# Mutating a nanobody against Acroporidae thioredoxin

The target is thioredoxin from Acroporidae: MLEFEGSEKEYEHILKSYPDKLLVIDFFAEWCGPCRHMKPCLRECDEKYPEIVIVKVDVDANEAVANKENIEVMPTFIFYKNGMKLGEFSGSSKEALMNKIQEFLNDK

The starting nanobody, numbered sequentially along its chain, is: QVQLQESGGGLVQAGGSLRLSCAASGSISSFPYLGWYRQAPGKQRELVAVIHGRYTSIADSVKGRFTISRDNAKNTVYLQMDSLRPEDTAVYYCNAGDSGPEGGQYWGQGTQVTVSS

This is the structural model for those sequences.
Amino acid sequence: MLEFEGSEKEYEHILKSYPDKLLVIDFFAEWCGPCRHMKPCLRECDEKYPEIVIVKVDVDANEAVANKENIEVMPTFIFYKNGMKLGEFSGSSKEALMNKIQEFLNDK
Amino acid sequence: QVQLQESGGGLVQAGGSLRLSCAASGSISSFPYLGWYRQAPGKQRELVAVIHGRYTSIADSVKGRFTISRDNAKNTVYLQMDSLRPEDTAVYYCNAGDSGPEGGQYWGQGTQVTVSS
């Protein structure tokens, strides 16, 4: 898993840096209990799916990026492939996260 | 020392609504963390909803049914609880303060919410 800290331009560069991999962008905060609850599921997904790249973005350290993505609800997961946004969901449902990952991995 | 006092609990039928209020002895605008927790008998206390600055986080089990809000002029935090279910039965606690792994440092005494079928 990658921990991102940087500018909006550096963020946009990261979105394109992993050709043909599914990027799972985890917007979190240290004060967010539901965010911490998702951590074991994220670790499991990272180990199980070599086709994904999980990028963690602390909203308190990355205000510009959080604003760019209009983050208001924690946690929020945004899915990218080759710089294109595929979708997002907010909340702490492990089942919902895994279903989204599988959905986008099966998307041709 | 900040004191928090919950009110608005009670007995309600399933499908009904309640609004919980939490009055603070100090200004709530000075706290980054404002939230509601609940504890059902025999269970661990769990987060229901939190406001942290411009961000919110809400428990998956109440998403779409419960809404947290604040009124700085009245120095009060609210939990609007709609479409109540028997499993929402618990003691509800107001929480505020500086943010930490388990929430803010100040807790109310709790208010009982009981949802009958």

All structures and outcomes here come from a prediction model rather than measurement, so real binding may differ.

## Tyr33Pro/Arg54Asp/Gly100Asp

Tyr33Pro/Arg54Asp/Gly100Asp was predicted to bind much more weakly than the starting design, which remained the current lead. Tyr33 in CDR1 had rested against target Trp31, which Gly100 in CDR3 only grazed, while Arg54 in CDR2 had hydrogen-bonded to target Asn67 and the Ile71 backbone. The variant could not be placed reliably, but a short aspartate would be unlikely to reproduce arginine's bonds.

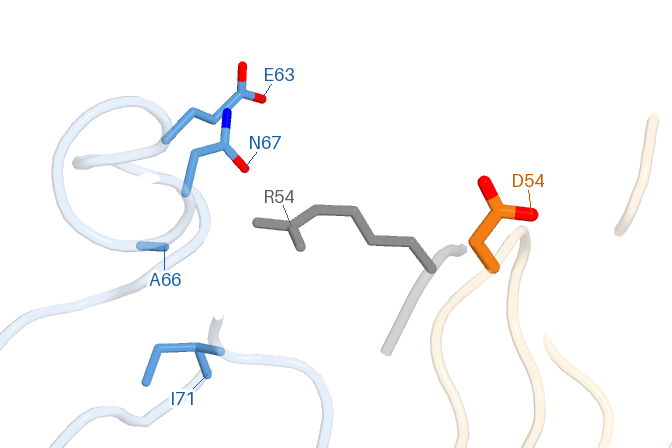
Arg54Asp, overlaid on the earlier pose near Asn67 and Ile71, with the old side chain gray, the new one orange and target residues blue. Dashes in these pictures mark polar contacts in a single prediction; the text goes by what most predictions agree on, which may be fewer bonds.

## Tyr55Trp/Gly100Arg

Tyr55Trp/Gly100Arg was also predicted to bind far worse and was dropped. Tyr55 in CDR2 had nestled among target Trp31, Val59, Ile71, Glu72 and Met74. With no dependable pose, crowding by the larger ring was only one possibility, since arginine also added bulk and charge near target Trp31.

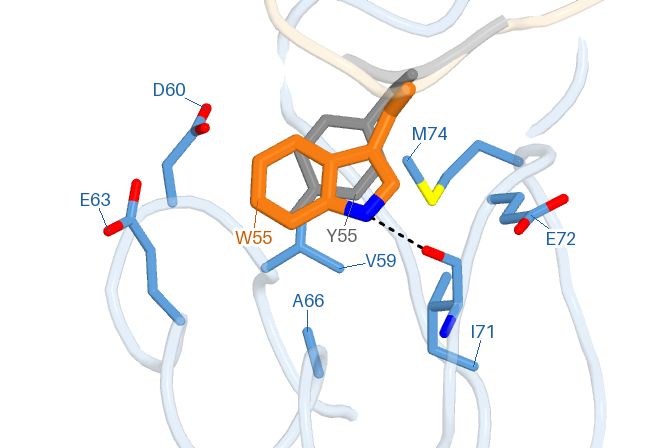
Tyr55Trp among target Val59, Ile71, Glu72 and Met74.

## Tyr55Arg/Ser57Ala

Predicted to bind more tightly, Tyr55Arg/Ser57Ala became the current lead. Arg55 kept most of tyrosine's packing and added a salt bridge to target Glu63 and hydrogen bonds to Asn67 and the Ile71 backbone, the last of which binder Arg54 gave up. Arginine's hydrocarbon stem and charged tip plausibly suited this partly greasy, partly polar site.

Nearby in CDR2, Ala57 lost serine's hydrogen bond to the target Met74 backbone but lay against both Met74 and Pro34. Neither mutation was tested alone, so the credit could not be divided.

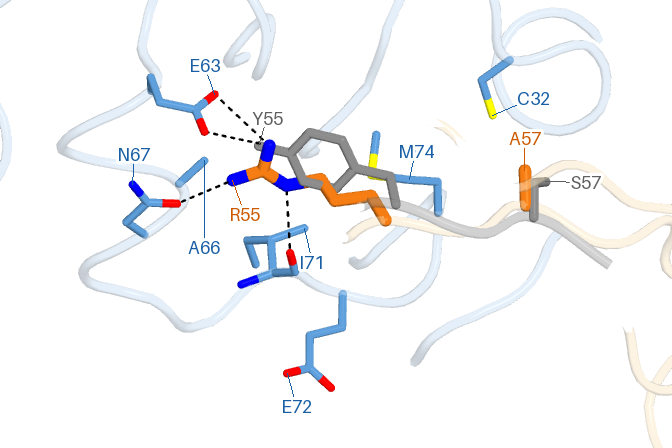
Tyr55Arg/Ser57Ala with target Glu63, Asn67, Ile71 and Met74.

## Arg55Asn/Ile58Leu

Arg55Asn/Ile58Leu was predicted to be strongly deleterious and was set aside. No clear binding mode emerged. Ile58 in CDR2 had only brushed target Pro34, Met74 and Ser92, so the likelier cause was asparagine lacking Arg55's reach and charge.

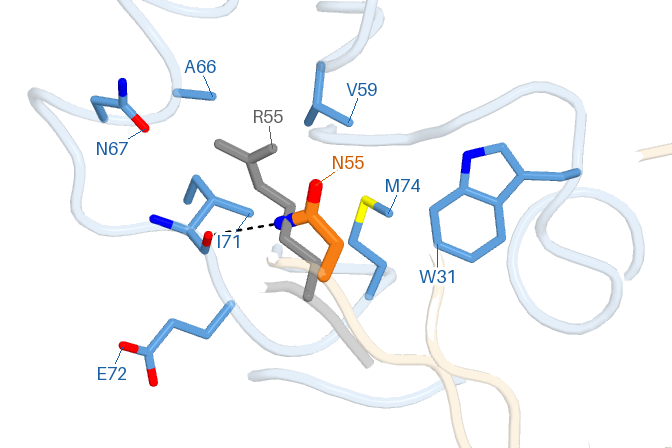
Arg55Asn near target Trp31, Val59, Asn67 and Ile71.

## Arg55Phe/Pro101Ser

Binding was predicted to be much weaker with Arg55Phe/Pro101Ser, so the current lead stood. Phe55 touched the same target residues as the original tyrosine but made none of arginine's polar bonds, and binder Ala57 lost contact with target Met74. In CDR3, Ser101 preserved proline's backbone hydrogen bond to target Arg36. Packing alone may have been insufficient at position 55, although losing proline's rigidity could also have mattered.

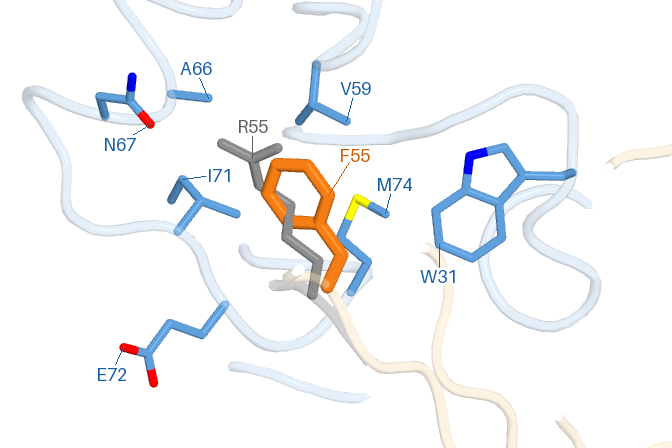
Arg55Phe among target Trp31, Val59, Ile71 and Met74.

## Val50Arg

The single mutation Val50Arg was predicted to bind worse and was not kept. Like valine, this CDR2 arginine leaned on target Trp31, and it added a hydrogen bond to that residue's backbone. However, binder Ala57 traded target Pro34 and Met74 for Trp31 and Cys32, and binder Arg55 lost its packing with target Glu72. The long side chain apparently disturbed its neighbors more than the new bonding could repay.

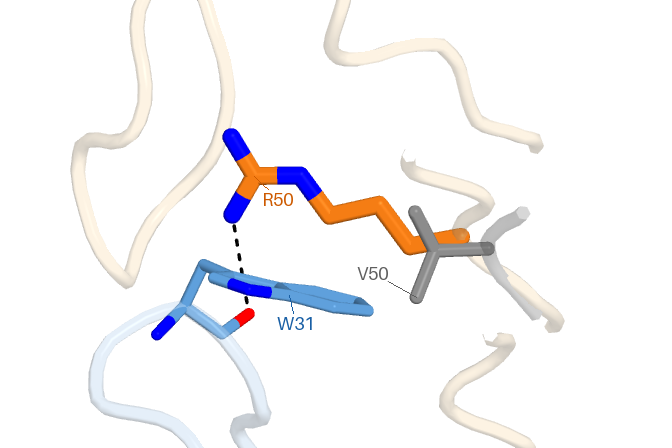
Val50Arg beside target Trp31.

## Arg55Gly/Gly100Arg

Arg55Gly/Gly100Arg was predicted to bind far more weakly and was discarded. The model found no convincing complex. Glycine removed the side chain behind position 55's packing and polar bonds, and an arginine at the edge of the interface in CDR3 evidently did not compensate.

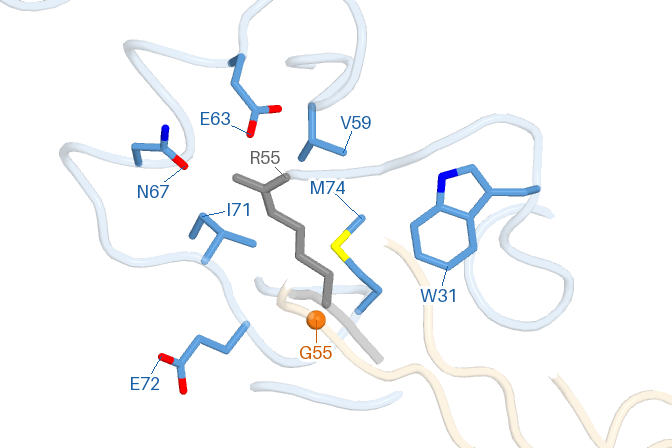
Arg55Gly overlaid on the earlier pose, near target Trp31, Glu63, Asn67 and Met74.

## Ile58Phe

Ile58Phe was predicted to bind better and became the current lead. The ring still made only glancing contacts, adding target Val73 to Pro34, Met74 and Ser92. Elsewhere, framework Lys63 gained packing against target Ser90 and Gly91. The mutation may have helped seat this edge of the interface, though its own light contacts did not fully explain the gain.

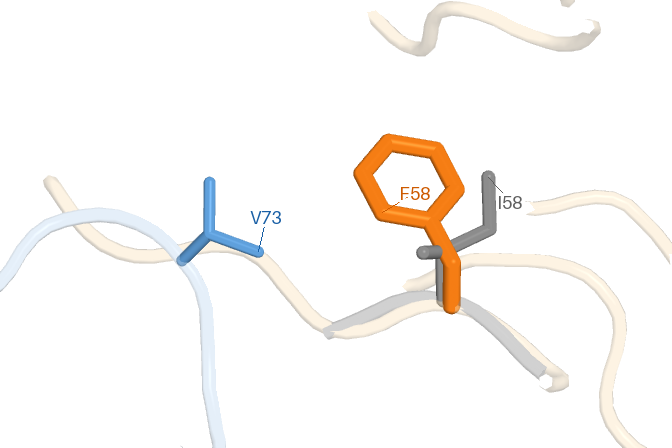
Ile58Phe beside target Val73.

## Thr56Pro/Phe58Val

A large loss of binding was predicted for Thr56Pro/Phe58Val, which was rejected. Thr56 in CDR2 had formed backbone-to-backbone hydrogen bonds with target Glu72 and Met74. Proline has no amide hydrogen to donate and probably broke this pairing, while valine removed the helpful ring at position 58. No trustworthy pose was available to check either idea.

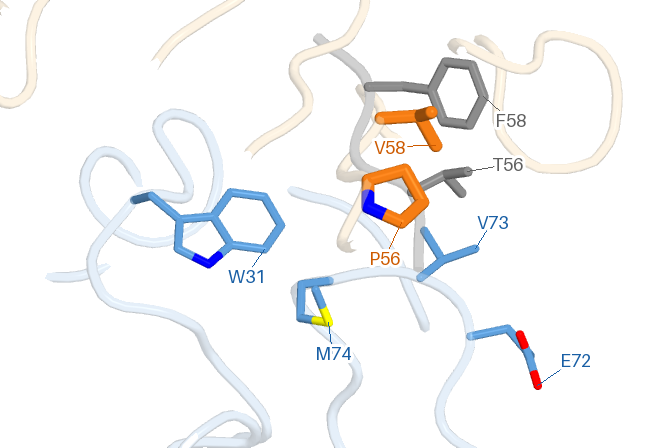
Thr56Pro/Phe58Val near target Glu72, Val73 and Met74.

## Tyr33His/Thr56Val

Tyr33His/Thr56Val was predicted to be deleterious, leaving the current lead unchanged. Val56 retained the backbone pairing and added contact with target Val73. His33, however, did not hold tyrosine's contact with target Trp31, and binder Ala57 slipped from target Pro34. Lost packing offered one explanation, but losing threonine's hydroxyl may have contributed.

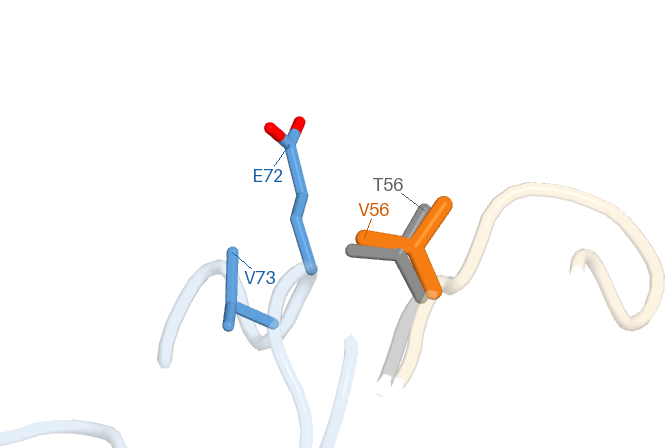
Thr56Val with target Glu72 and Val73.

## His52Phe/Ala57Val

His52Phe/Ala57Val was predicted to bind much worse and went no further. In the current lead, CDR2's His52 both touched and hydrogen-bonded to target Trp31. Phenylalanine could not make that bond, and valine may have crowded Ala57's place against target Pro34 and Met74, though the variant's placement was too uncertain to tell.

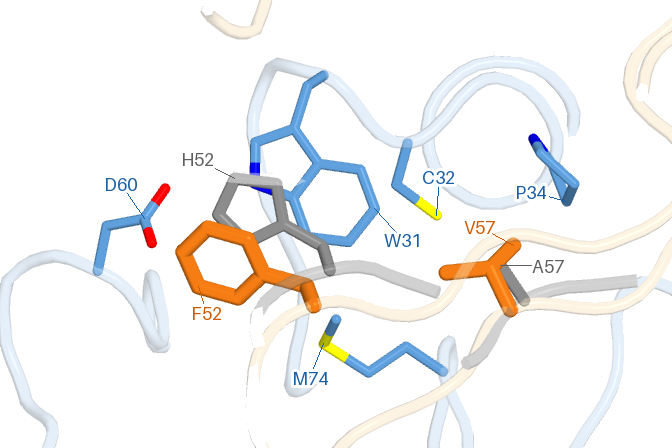
His52Phe/Ala57Val near target Trp31, Pro34 and Met74.

## Thr56Val/Phe58Ile/Gly100Gln

Weaker binding was predicted for Thr56Val/Phe58Ile/Gly100Gln, and it was not adopted. Val56 again kept the backbone bonds and touched target Val73, while Gln100 found no lasting partner. Ile58 lost the ring's slight contact with target Val73, and undoing the earlier gain at this position could account for at least part of the decline.

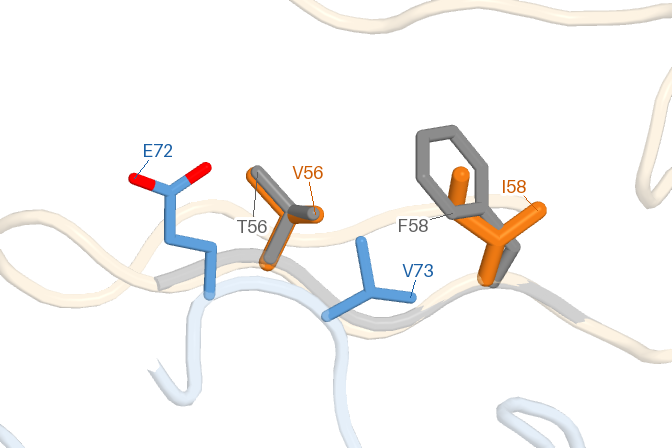
Thr56Val/Phe58Ile beside target Glu72 and Val73.

## His52Val/Ala57Met

His52Val/Ala57Met was predicted to be highly deleterious and was dropped. Val52 still touched target Trp31 but could not hydrogen-bond to it, while Met57 added target Cys32 to alanine's contacts. In the framework, binder Asp60 exchanged packing against target Ser93 for hydrogen bonds to Ser92, and binder Lys63 lost its packing with target Ser90 and Gly91. Methionine's bulk may have unsettled that edge.

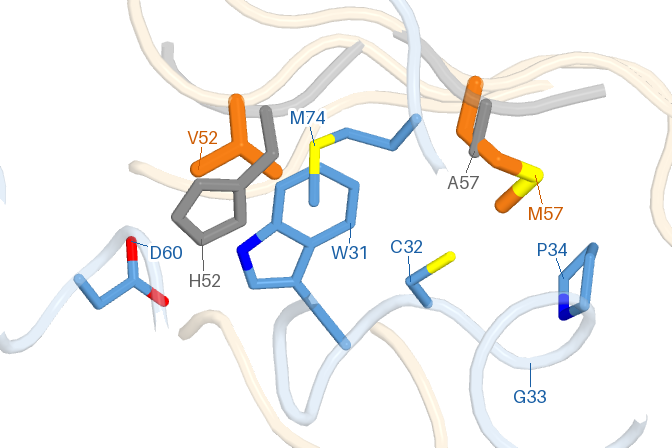
His52Val/Ala57Met with target Trp31, Cys32, Pro34 and Met74.

## Arg54Leu/Ala57Ile/Ala59Phe

The CDR2 variant Arg54Leu/Ala57Ile/Ala59Phe was predicted to bind far worse, so the current lead stayed. Leucine could replace neither Arg54's hydrogen bond to target Asn67 nor the salt bridge it by then made with Glu72. The other mutations enlarged two alanines near target Pro34. Without a credible pose, lost bonds and crowding could not be separated.

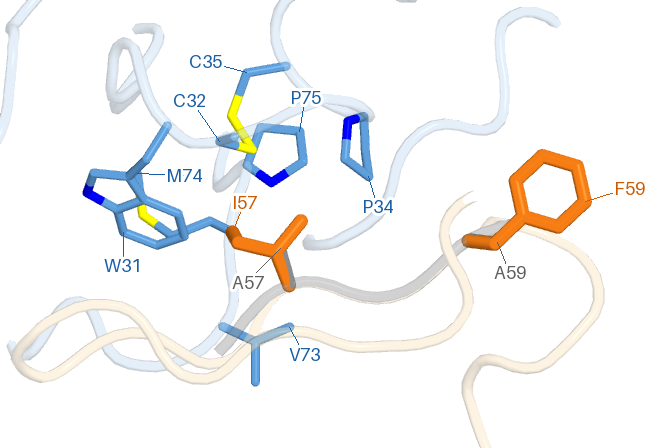
Ala57Ile/Ala59Phe overlaid on the earlier pose, near target Cys32, Pro34 and Met74.

## Arg55Glu/Phe58Met

Arg55Glu/Phe58Met was predicted to bind much more weakly and was set aside. It yielded no reliable complex. In the current lead, Arg55 no longer bridged to target Glu63 but still donated hydrogen bonds to Asn67 and the Ile71 backbone. Glutamate could not donate these and may have been repelled by nearby acidic residues, while methionine removed Phe58's ring.

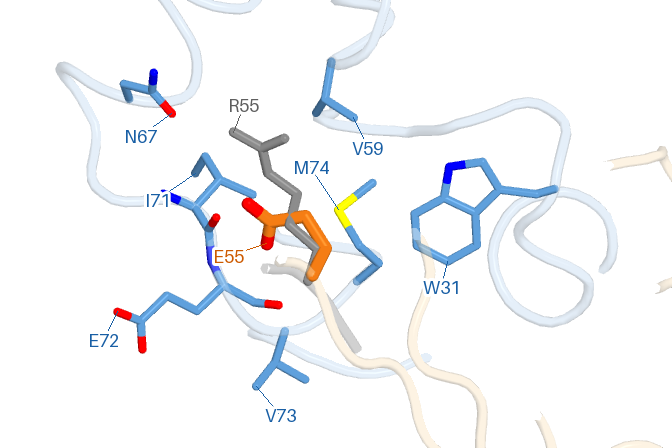
Arg55Glu overlaid on the earlier pose, near target Asn67, Ile71 and Glu72.

## Arg55Thr/Pro101Asp

Far worse binding was likewise predicted for Arg55Thr/Pro101Asp, which was not kept. Its position on the target was unresolved. Threonine was probably too short to span Arg55's site, and any benefit from placing aspartate near target Arg36 was not enough to rescue the variant.

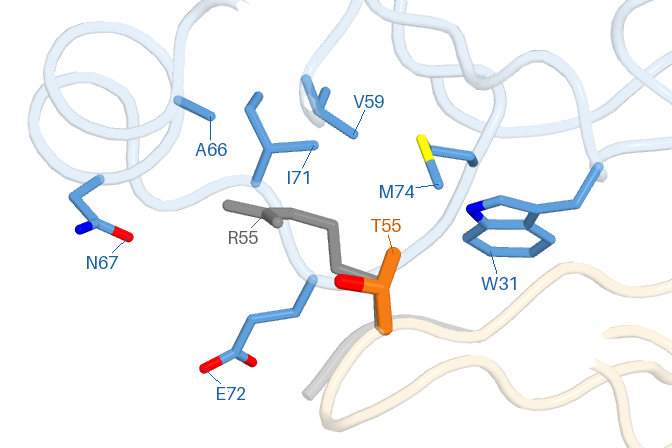
Arg55Thr near target Trp31, Val59, Asn67 and Met74.

## His52Leu/Ala57Phe

His52Leu/Ala57Phe was predicted to be strongly deleterious and was rejected. Leu52 touched target Trp31 and Asp60 without histidine's hydrogen bond. The nanobody shifted, and Phe57 occupied the target site formed by Trp31, Val59, Ile71, Glu72 and Met74, where Arg55 had been.

Despite new contacts elsewhere, binder Arg55 lost target Trp31, binder Arg54 lost Asn67, and framework Leu47 left Pro34. The shift suggested that the original pose had no room for a ring at position 57.

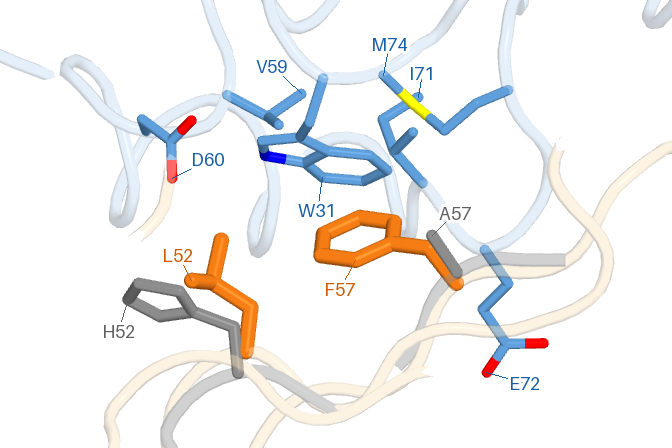
His52Leu/Ala57Phe near target Trp31, Asp60 and Met74, with the old binder overlaid on the new pose.

## Tyr33Leu/His52Lys/Ser99Ala

Tyr33Leu/His52Lys/Ser99Ala was predicted to bind more tightly and became the current lead. Leu33 maintained contact with target Trp31, and Ala99 in CDR3 settled against it where serine had only grazed it. Lys52 gave up histidine's hydrogen bond but lay along Trp31 and formed a salt bridge with target Asp60.

Binder Thr56 gained another hydrogen bond to the target Glu72 backbone, while Ala57 traded target Met74 for Cys32 and Arg55 lost its packing with Glu72. The salt bridge and added packing around Trp31 plausibly helped, but no mutation was isolated.

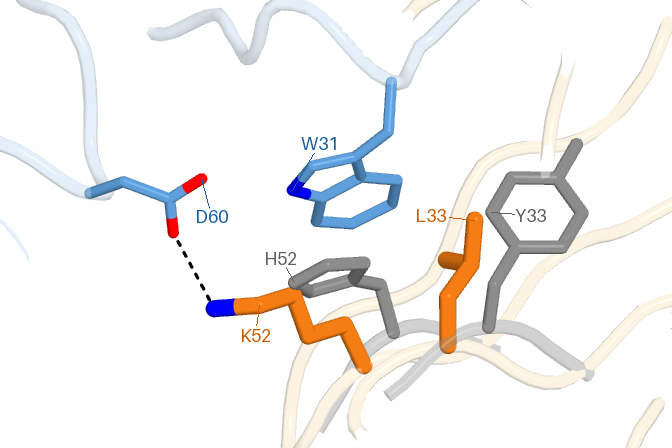
Tyr33Leu/His52Lys with target Trp31 and Asp60.

## The resulting design

The best design carried Tyr33Leu/His52Lys/Tyr55Arg/Ser57Ala/Ile58Phe/Ser99Ala. It was predicted to bind far better than the starting nanobody, with a confidently modelled interface.

Its sequence is: QVQLQESGGGLVQAGGSLRLSCAASGSISSFPLLGWYRQAPGKQRELVAVIKGRRTAFADSVKGRFTISRDNAKNTVYLQMDSLRPEDTAVYYCNAGDAGPEGGQYWGQGTQVTVSS

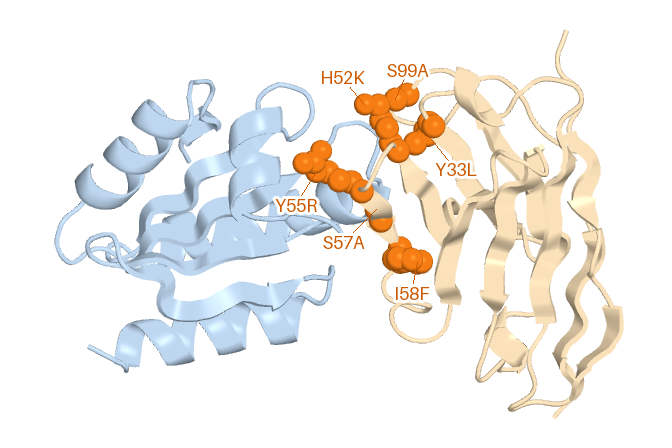
The whole final complex, with the target pale blue, the binder pale orange and side chains that differ from the start as orange spheres.

## What this target wants from a binder

The predictions favored surrounding target Trp31 with nonpolar surface, supplied by binder Leu33, Val50, Ala99 and the stems of Lys52 and Arg55. They also favored long, positive side chains in CDR2: Lys52 reaching target Asp60, Arg54 reaching Asn70 and Glu72, and Arg55 bonding to Asn67 and the Ile71 backbone.

Binder position 56 did best as threonine, its backbone paired with target Glu72 and Met74. Alanine suited position 57 beside target Cys32 and Pro34, and phenylalanine suited 58. Binder Leu47, Asp60, Lys63 and Pro101 completed the interface at target Pro34, Ser93, Ser90 and Arg36, respectively.

The predictions argued against arginine at 50, hydrophobic replacements at 52, replacing either arginine at 54 or 55, proline at 56 and bulk at 57. Only the first was tested alone, so the other warnings rest on combined mutations.